# Designing a minibinder against a Lachnospiraceae histidine phosphatase

A phenylalanine stood out on this target, with several side chains from the starting binder's first two helices gathered around it. The target was a histidine phosphatase family protein from Lachnospiraceae bacterium, and the binder was a helical miniprotein of 69 residues.

Target sequence: MTTFYFVRHGEPDYASVGSWNEIPFGKEFAGLSEAGVRQITESAEKLEAYSPEIIISSPYTRAMHGAAIMSARLKIPVFVEKDLHEWDSDRTHTIRDTDELFRLCNEFDACGGVYPDGAEKNWESREMVRRRVCRVLERYLEYERVVVSGHAIMMQTVTGQNIPFQYGEIVPRTFPFETV

Starting binder: MKKPMSAKQLKEARAIVKNVIRRHKDESKETLKLMLFGIFLYLMYILDTDASPDETKKAIDEALKEVLK

Folding the sequences together gives this model.
């Protein structure tokens, strides 16, 4: 029986990466702000009580930065899993126009993350995110207690809570999760 | 076979890496290495490029040495 401790990354420092409009998305390379570092340090302190065995992390810099902080404090290893990345507004990774990317975000929200009429969109559906994240988690069921350094939308899809998680918030879930 | 990064992509990737290292130079070397590993893994994914784990680790070590002294 495996309990996953999902941790939303701390506050990112997006100012450090400049424009989003070049390759391959400056914001995904932002580390944590000073407040973000404090938030994750507090999360790591709370996690000590659970004696977690490993950390698995999204490759995004803000998640890896948090994972590294937690790893150092908890003295447990980090494994990077590309499929733990946040929801993608553009699955092709080709759109550079910020206004168009915002329109895709707005469409996702308006559709509740479900493809209308079943037609595929550029943005990831919530079901797509849930599937790729669960596929990763299923490879770690030999562990009893696993920290997941992740993101708000990916956490919503696997925890069943459609809420705006706070930076550094810890959400424990024992696998298998309740079905959607 | 996956295609290599263009010269423009390489220039931008190096700038991102240098910025992250300088911005977070007060972090431990171990923290910086993990952050850079995530960056390279994600770059290889979105750019559909390929590098061995050993090449990635070596590139990370060289970037840290160059920027941090």
């Amino acid at each position: 029986m495996t309990t996953f401790y999902f941790v939303r990354h701390g506050e990112p420092d997006y100012a450090s990466v400049g424009s989003w409009n070049e390759i391959p998305f400056g914001k995904e390379f932002a580390g944590l702000s000073e407040a973000g570092v404090r938030q994750i340090t507090e999360s790591a302190e709370k996690l000590e009580a659970y004696s977690p065995e490993i950390i698995i992390s999204s490759p995004y810099t803000r998640a890896m930065h948090g994972a590294a902080i937690m790893s150092a404090r908890l003295k447990i290893p980090v494994f990077v899993e590309k499929d733990l990345h946040e929801w993608d507004s553009d699955r092709t990774h080709t759109i550079r126009d910020t206004d168009e990317l915002f329109r895709l975000c707005n469409e996702f929200d308006a559709c509740g993350g479900v493809y209308p009429d079943g037609a595929e969109k550029n943005w990831e559906s919530r079901e797509m995110v849930r599937r790729r994240v669960c596929r990763v988690l299923e490879r770690y069921l030999e562990y009893e207690r696993v920290v997941v350094s992740g993101h708000a939308i990916m956490m919503q899809t696997v925890t069943g809570q459609n809420i705006p998680f706070q930076y550094g918030e810890i959400v424990p879930r024992t696998f298998p999760f309740e079905t959607v | 076979m996956k295609k290599p990064m263009s010269a423009k992509q390489l220039k931008e990737a190096r700038a991102i890496v240098k910025n992250v290292i300088r911005r977070h130079k007060d972090e431990s070397k171990e923290t910086l290495k993990l952050m850079l590993f995530g960056i390279f893994l994600y770059l290889m994914y979105i750019l559909d490029t390929d590098a061995s784990p050993d090449e990635t680790k070596k590139a990370i070590d060289e970037a840290l040495k160059e920027v941090l002294k």

All structures and changes in binding described here were predicted, and none was measured. Each trial was compared with the parent sequence, meaning the best design up to that point. Mutations always refer to the binder.

## Trial 1

Arg23His + Leu34Val + Met35His + Ile39Tyr changed both interface helices. Arg23 had formed a salt bridge with target Asp13, Leu34 had rested on target Met64, Ala68 and Val78, and Met35 and Ile39 had touched target His65 and Phe29, respectively.

Predicted affinity was much lower, and no reliable binding pose emerged. Losing the salt bridge while reshaping hydrophobic contacts may have been too disruptive.

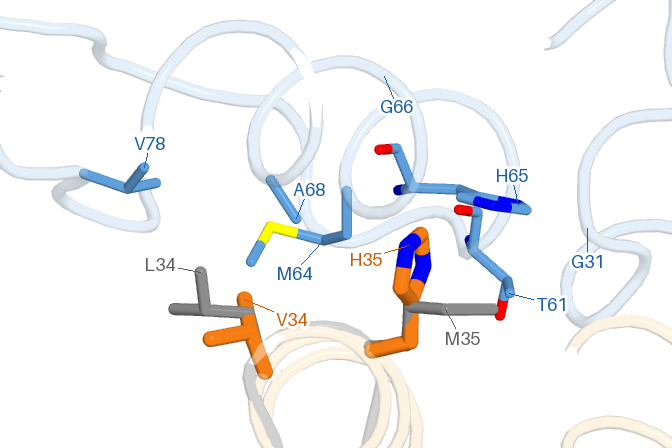
Met35His and Leu34Val, overlaid on the parent pose near target Met64, His65 and Ala68, with old side chains gray, new ones orange and target residues blue. In every panel, a dashed line is a polar contact in that particular model; the discussion ignores those that don't recur across predictions.

## Trial 2

Next came Glu12Arg + Phe37Val. Glu12, in helix 1, had touched target Glu22 and hydrogen-bonded to the backbone of target Ile23. Phe37, in helix 2, had covered target Val80.

The modelled interaction became far weaker, leaving the binder's position uncertain. Arginine cannot accept hydrogen bonds as glutamate does, and valine has less reach than phenylalanine, so either could have contributed.

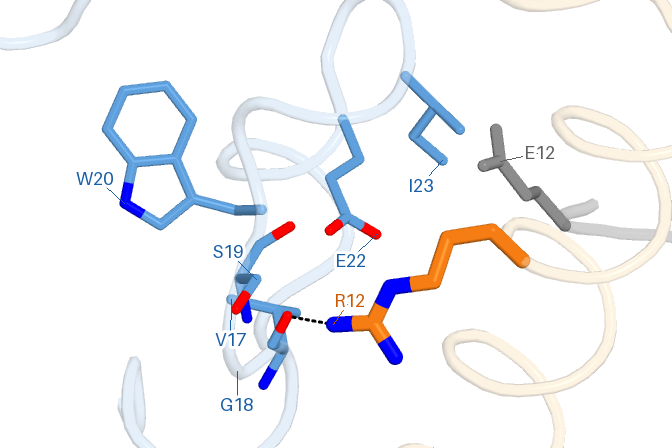
Glu12Arg beside target Trp20, Glu22 and Ile23.

## Trial 3

Tyr42Thr + Asp54Glu paired an interface position with one in helix 3 that had no steady target contact. Tyr42, in helix 2, had lain against target Glu28, Phe29, Pro59 and Tyr60, hydrogen-bonding to the last.

The pair was predicted to be strongly beneficial and became the parent sequence. Thr42 still touched target Phe29 and Tyr60 and now hydrogen-bonded to the backbone of target Pro59. Binder Tyr45 gained a hydrogen bond to target His85, and binder Gln9 reached target Glu22. The smaller side chain may have let helix 2 seat better, although a contribution from Glu54, still away from the target, could not be excluded.

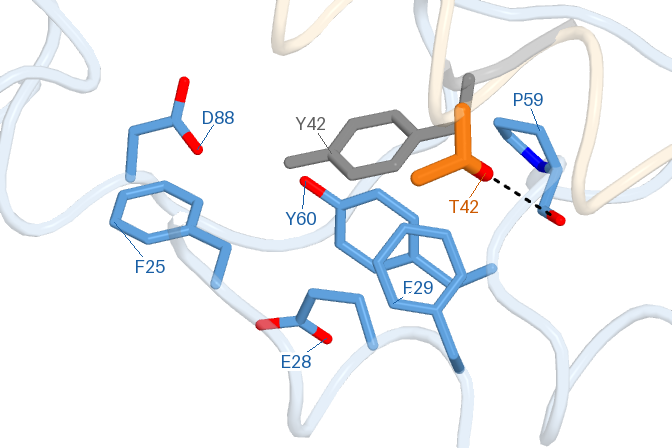
Tyr42Thr among target Phe29, Pro59 and Tyr60.

## Trial 4

The mutations were Lys8Glu + Glu12Leu + Glu27Tyr + Ile46Val. Lys8 had touched target Glu22, Glu12 had hydrogen-bonded to the target backbone from Asn21 to Ile23, and Glu27 to target His65. Ile46 had contacted target Pro24, Phe25 and His93.

Predicted affinity fell sharply. Tyr27 preserved the hydrogen bond, but Glu8 lost contact, Leu12 touched only target Pro24, and Val46 kept only target Phe25. Lost backbone bonds and an acid placed near target Glu22 were plausible causes.

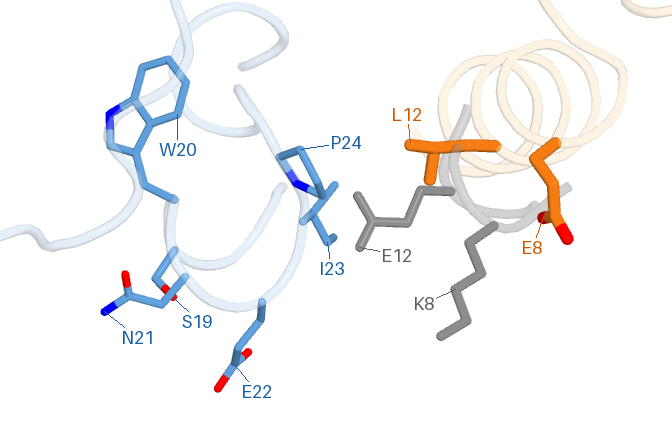
Glu12Leu and Lys8Glu along target Trp20 to Pro24.

## Trial 5

Gln9Ala + Leu47Ala shortened side chains that had contacted target Glu22 and Ile23, respectively.

This was predicted to be highly deleterious. Ala9 only grazed target Ile23, Ala47 had no lasting contact, and binder Leu43 also came away from that isoleucine. Reduced hydrophobic cover there probably outweighed a new hydrogen bond from binder Tyr45 to target His93.

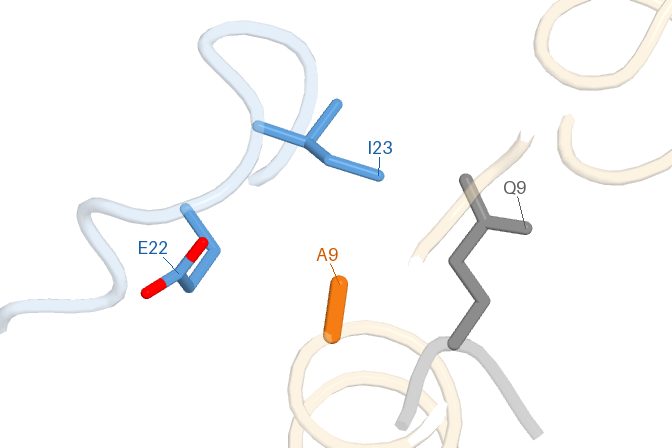
Gln9Ala next to target Glu22 and Ile23.

## Trial 6

Gln9His + Ile16Arg + Phe37Leu + Gly38Trp followed. Gln9 had met target Glu22, Ile16 had sat against target Ile23 and Phe29, and Phe37 against target Val80. Gly38 had just brushed target Pro59 and Met64.

The modelled interaction was much weaker, with no dependable pose. A charge in a hydrophobic patch, or a tryptophan where only glycine had sat, could each have obstructed docking.

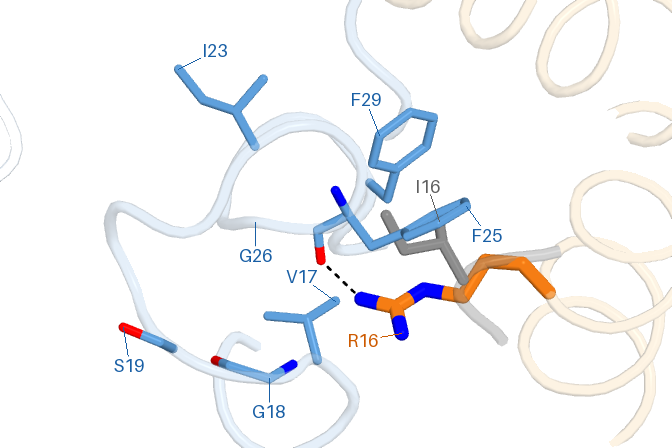
Ile16Arg near target Val17, Ile23 and Phe29.

## Trial 7

Leu34Phe + Leu43Lys replaced two leucines of helix 2. Leu34 had contacted target Met64, Ala68 and Val78, and Leu43 had bridged target Ile23 and Phe29.

Predicted affinity dropped a long way. Phe34 retained the same partners, whereas Lys43 scarcely reached target Phe29. That made the lysine, a charged residue facing nonpolar ones, the likelier culprit.

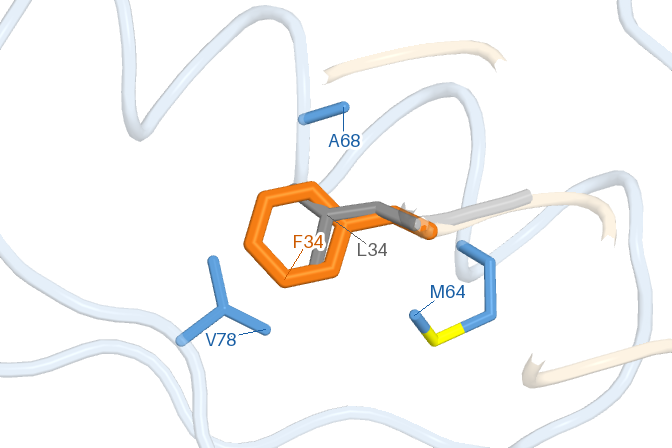
Leu34Phe facing target Met64, Ala68 and Val78.

## Trial 8

Glu12Leu + Asn19Gly altered helix 1, where Glu12 had hydrogen-bonded to the target backbone from Asn21 to Ile23, and Asn19 to the backbone of target Ser16.

A much weaker modelled interaction resulted. Leu12 merely leaned on target Ile23, and Gly19 hardly touched target Trp20. Neither had a side chain able to replace those bonds, and glycine may also have loosened the helix.

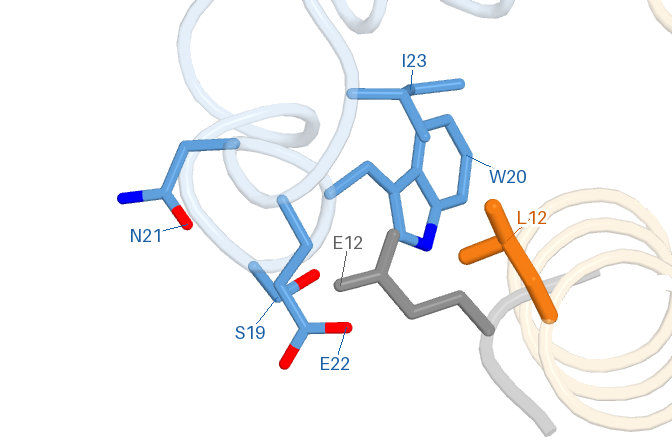
Glu12Leu alongside target Asn21, Glu22 and Ile23.

## Trial 9

This trial combined Arg23Ser + Glu27Thr + Met35Asn + Leu43Tyr. Arg23 had paired with target Asp13, Glu27 and Met35 had both contacted target His65, and Leu43 had touched target Ile23 and Phe29.

The set was predicted to be severely deleterious, and the binder could not be placed with confidence. The shorter residues at 23, 27 and 35 may have fallen short of their former partners.

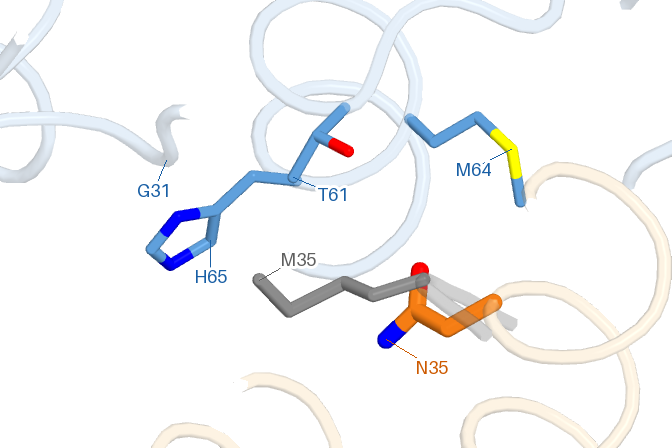
Met35Asn near target Thr61, Met64 and His65.

## Trial 10

Glu12Ile + Leu34Phe revisited the glutamate bonded to the target backbone at Asn21 to Ile23, and the leucine on target Met64, Ala68 and Val78.

Predicted affinity was far lower. Ile12 touched only target Ile23 and made no hydrogen bonds, while Phe34 again kept the leucine's contacts. That suggested position 12, but Phe34 had now appeared in two weaker variants and could not be cleared.

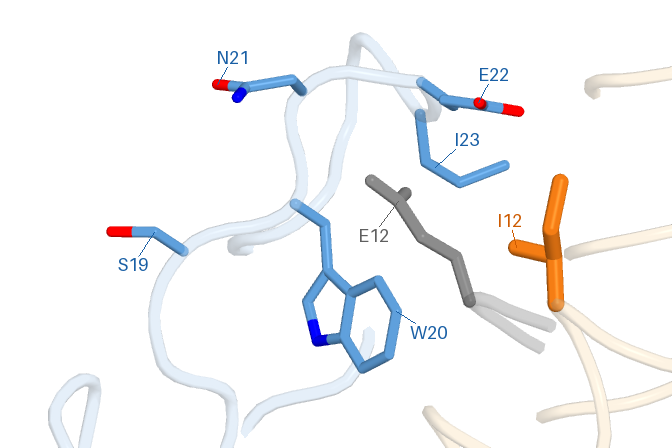
Glu12Ile beside target Trp20 to Ile23.

## Trial 11

In Glu12Phe + Leu43Tyr + Tyr45Arg + Leu47Phe, the old residues at 12, 43 and 47 had all contacted target Ile23. Tyr45 had lain against target Lys82, His85 and His93, hydrogen-bonding to target His85 and Asp88.

The modelled interaction weakened greatly. Arg45 formed a salt bridge with target Asp88 and hydrogen bonds to both histidines, but none of the new aromatic residues held target Ile23. The attractive polar contacts apparently could not compensate for losses elsewhere.

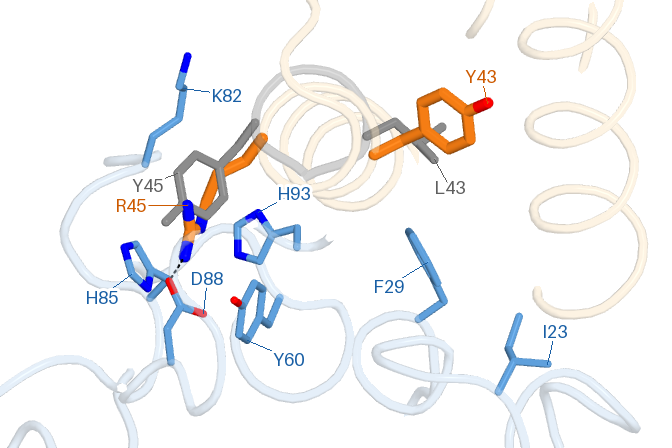
Tyr45Arg and Leu43Tyr with target Ile23, Phe29, His85, Asp88 and His93.

## Trial 12

Arg23Gln + Glu27Lys changed the charges at the end of helix 1 and in the following loop. Arg23 had made the salt bridge to target Asp13, and Glu27 the hydrogen bond to target His65.

Both interactions belonged to a parent that proved much better in predicted affinity than this variant. Gln23 bonded to the backbone of target Ser16 instead, Lys27 only skimmed target His65, and binder His24 left target Gly31. Lysine cannot accept a hydrogen bond from histidine, which may explain part of the loss.

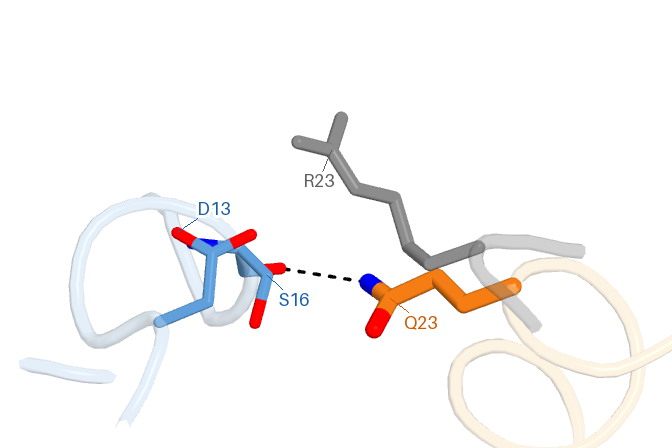
Arg23Gln near target Asp13 and Ser16.

## Trial 13

Ile39Val + Thr42Tyr changed two residues touching target Phe29. Thr42 had also contacted target Tyr60 and bonded to the backbone of target Pro59.

Predicted affinity was markedly lower, and no trustworthy pose was found. Restoring the bulky tyrosine presumably undid the earlier gain, though it did not fully explain the result, since the starting binder had docked with Tyr42.

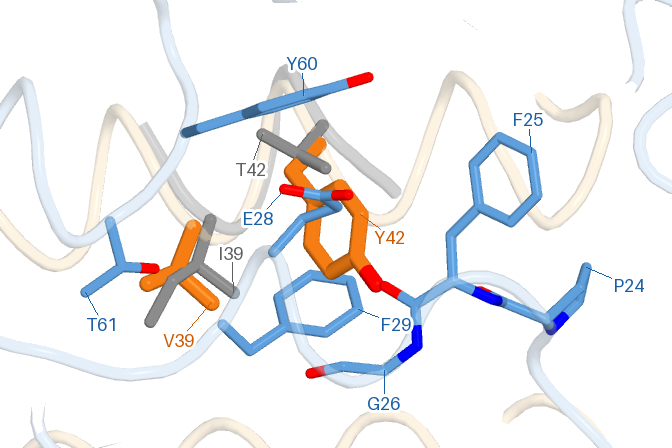
Thr42Tyr and Ile39Val, overlaid on the parent pose near target Glu28, Phe29 and Tyr60.

## Trial 14

Ile16Trp + Phe37His replaced the isoleucine on target Ile23 and Phe29 and the phenylalanine on target Val80.

The combination was predicted to be deleterious, though less so than the earlier setbacks. Trp16 contacted target Trp20 and Phe29, and His37 stayed on target Val80. The large indole may have shifted helix 1, as binder Glu12 lost its contact with target Trp20.

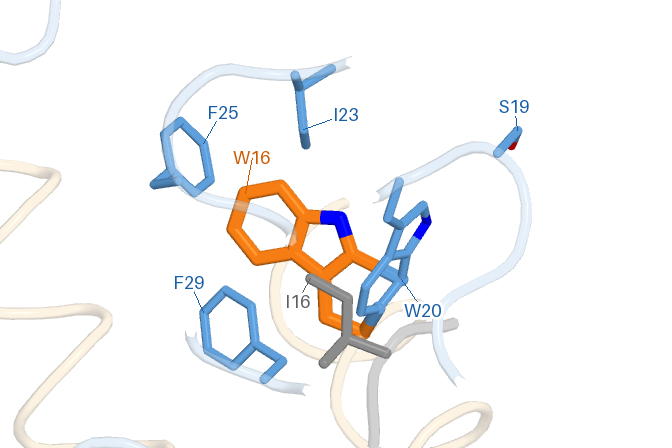
Ile16Trp among target Trp20, Ile23 and Phe29.

## Trial 15

Gln9Arg + Leu43Asn came next. Gln9 had touched target Glu22, and Leu43 had lain across target Ile23 and Phe29.

The modelled interaction got considerably weaker. Arg9 ended up near target Arg96 rather than the glutamate, and Asn43 kept only target Phe29. Charge repulsion and a polar amide on a hydrophobic surface were both reasonable explanations.

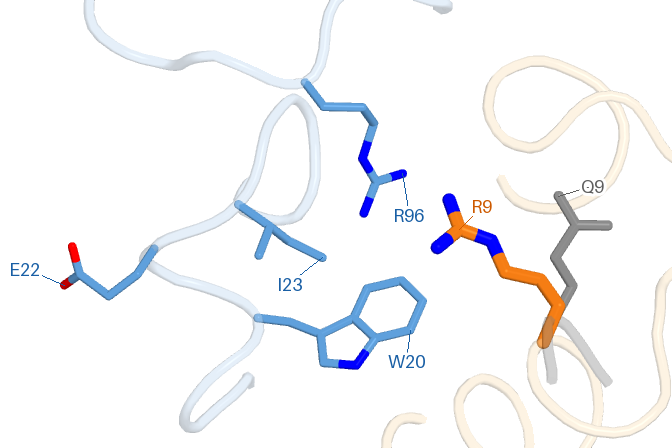
Gln9Arg with target Glu22, Ile23 and Arg96.

## Trial 16

Thr42Val + Leu43His altered neighbours on target Phe29. Thr42 had also bonded to the backbone of target Pro59, and Leu43 had reached target Ile23.

Predicted affinity declined steeply. Val42 sat against target Phe25, Pro59 and Tyr60 without the hydrogen bond, and His43 made no stable contact. Valine matches threonine in shape, so the hydroxyl may have mattered, but the simultaneous loss of leucine prevented a clean test.

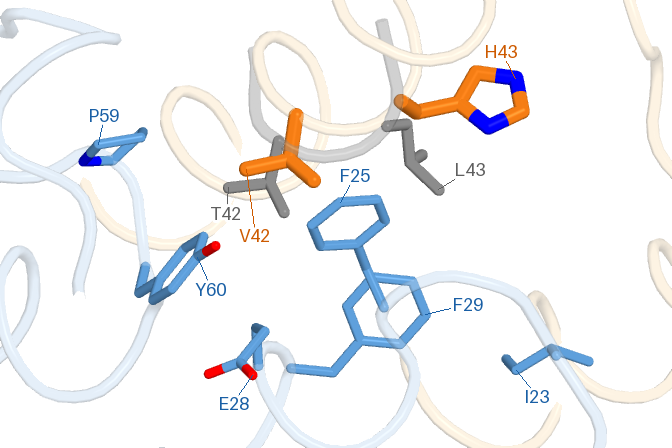
Thr42Val and Leu43His near target Phe25, Phe29, Pro59 and Tyr60.

## Trial 17

The set was Leu34Ile + Ile39Val + Leu41His + Thr56Ile. Leu34 had touched target Met64, Ala68 and Val78, Ile39 had met target Phe29, and Leu41 target Val80. Thr56, in helix 3, had no regular target partner.

The modelled interaction got stronger, and this became the parent sequence. Ile34 kept only target Ala68, Val39 and His41 retained their predecessors' partners, and Ile56 stayed off the target. Binder Tyr45 added a hydrogen bond to target His93, while binder Lys8 and Gln9 released target Glu22. The contacts did not clearly explain the gain, and no single mutation could be credited. Val39 was evidently acceptable in this setting, which pointed toward Tyr42 in trial 13.

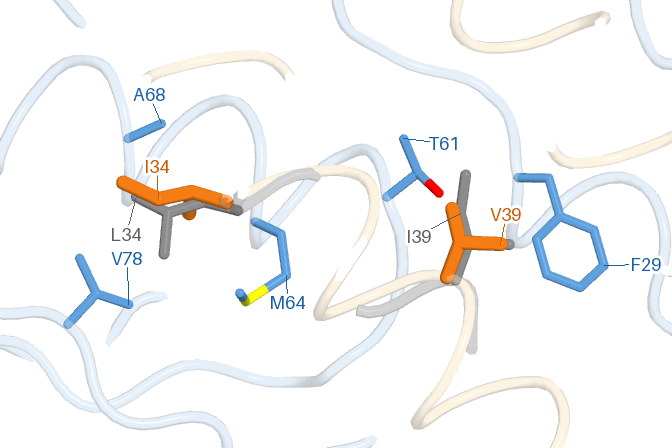
Leu34Ile and Ile39Val with target Phe29, Met64, Ala68 and Val78.

## Trial 18

Glu27Lys + His41Arg + Tyr45Leu + Ile46Pro changed the loop and helix 2. Glu27 had bonded to target His65, His41 had touched target Val80, and Ile46 target Phe25. Tyr45 had hydrogen-bonded to target His85, Asp88 and His93.

The mutations were predicted to be very deleterious, with no convincing pose. Leucine could not reproduce the tyrosine's bonds, and proline may have distorted the helix.

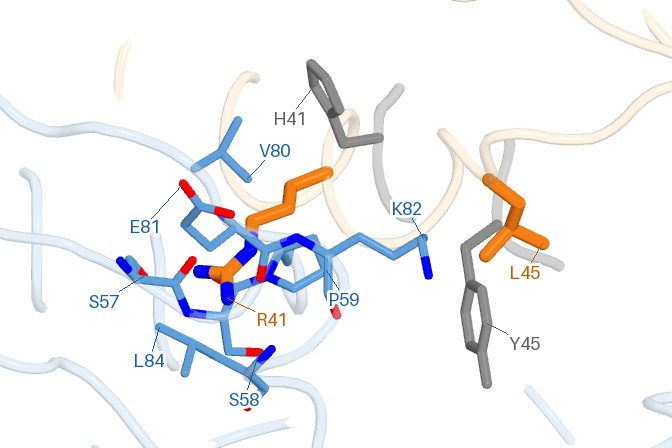
Tyr45Leu and His41Arg, overlaid on the parent pose near target Pro59, Val80 and Lys82.

## The resulting design

The best design came from trial 17 and carried Leu34Ile + Ile39Val + Leu41His + Tyr42Thr + Asp54Glu + Thr56Ile. Its interface was confidently modelled, and its predicted affinity was far higher than at the start.

Final binder: MKKPMSAKQLKEARAIVKNVIRRHKDESKETLKIMLFGVFHTLMYILDTDASPEEIKKAIDEALKEVLK

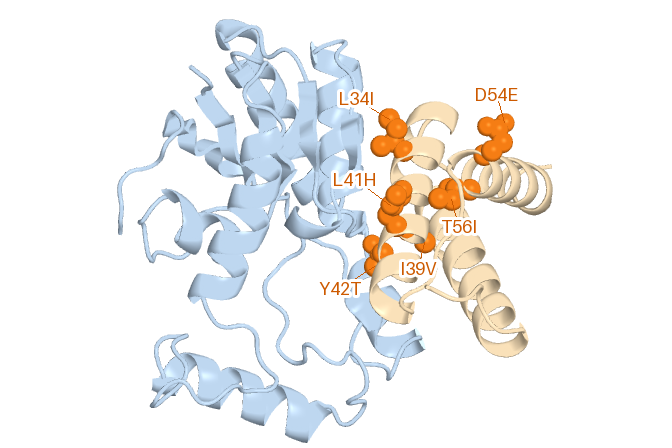
The final complex, with the target pale blue, the binder pale orange and side chains that differ from the start as orange spheres.

## What this target wants

The predictions favored aliphatic side chains at binder positions 16, 39 and 43 around target Phe29, with threonine at 42 bonding to the backbone of target Pro59. Binder Ile34, Phe37 and Ile46 extended the hydrophobic contact to target Ala68, Val80 and Phe25, and histidine was tolerated at 41. The favored polar anchors were binder Tyr45, facing target His85, Asp88 and His93, and a hydrogen-bond acceptor at 27 for target His65, supported by binder His24 and Met35. Binder Arg23 ended up bonded to the backbone of target Phe29.

The predictions argued against tyrosine at 42, polar or aromatic residues at 43, lysine at 27 and arginine or tryptophan at 16. Every variant replacing binder Glu12 also fared worse, although it was not a steady contact in the final model. Since mutations always came in groups, these preferences remained inferences.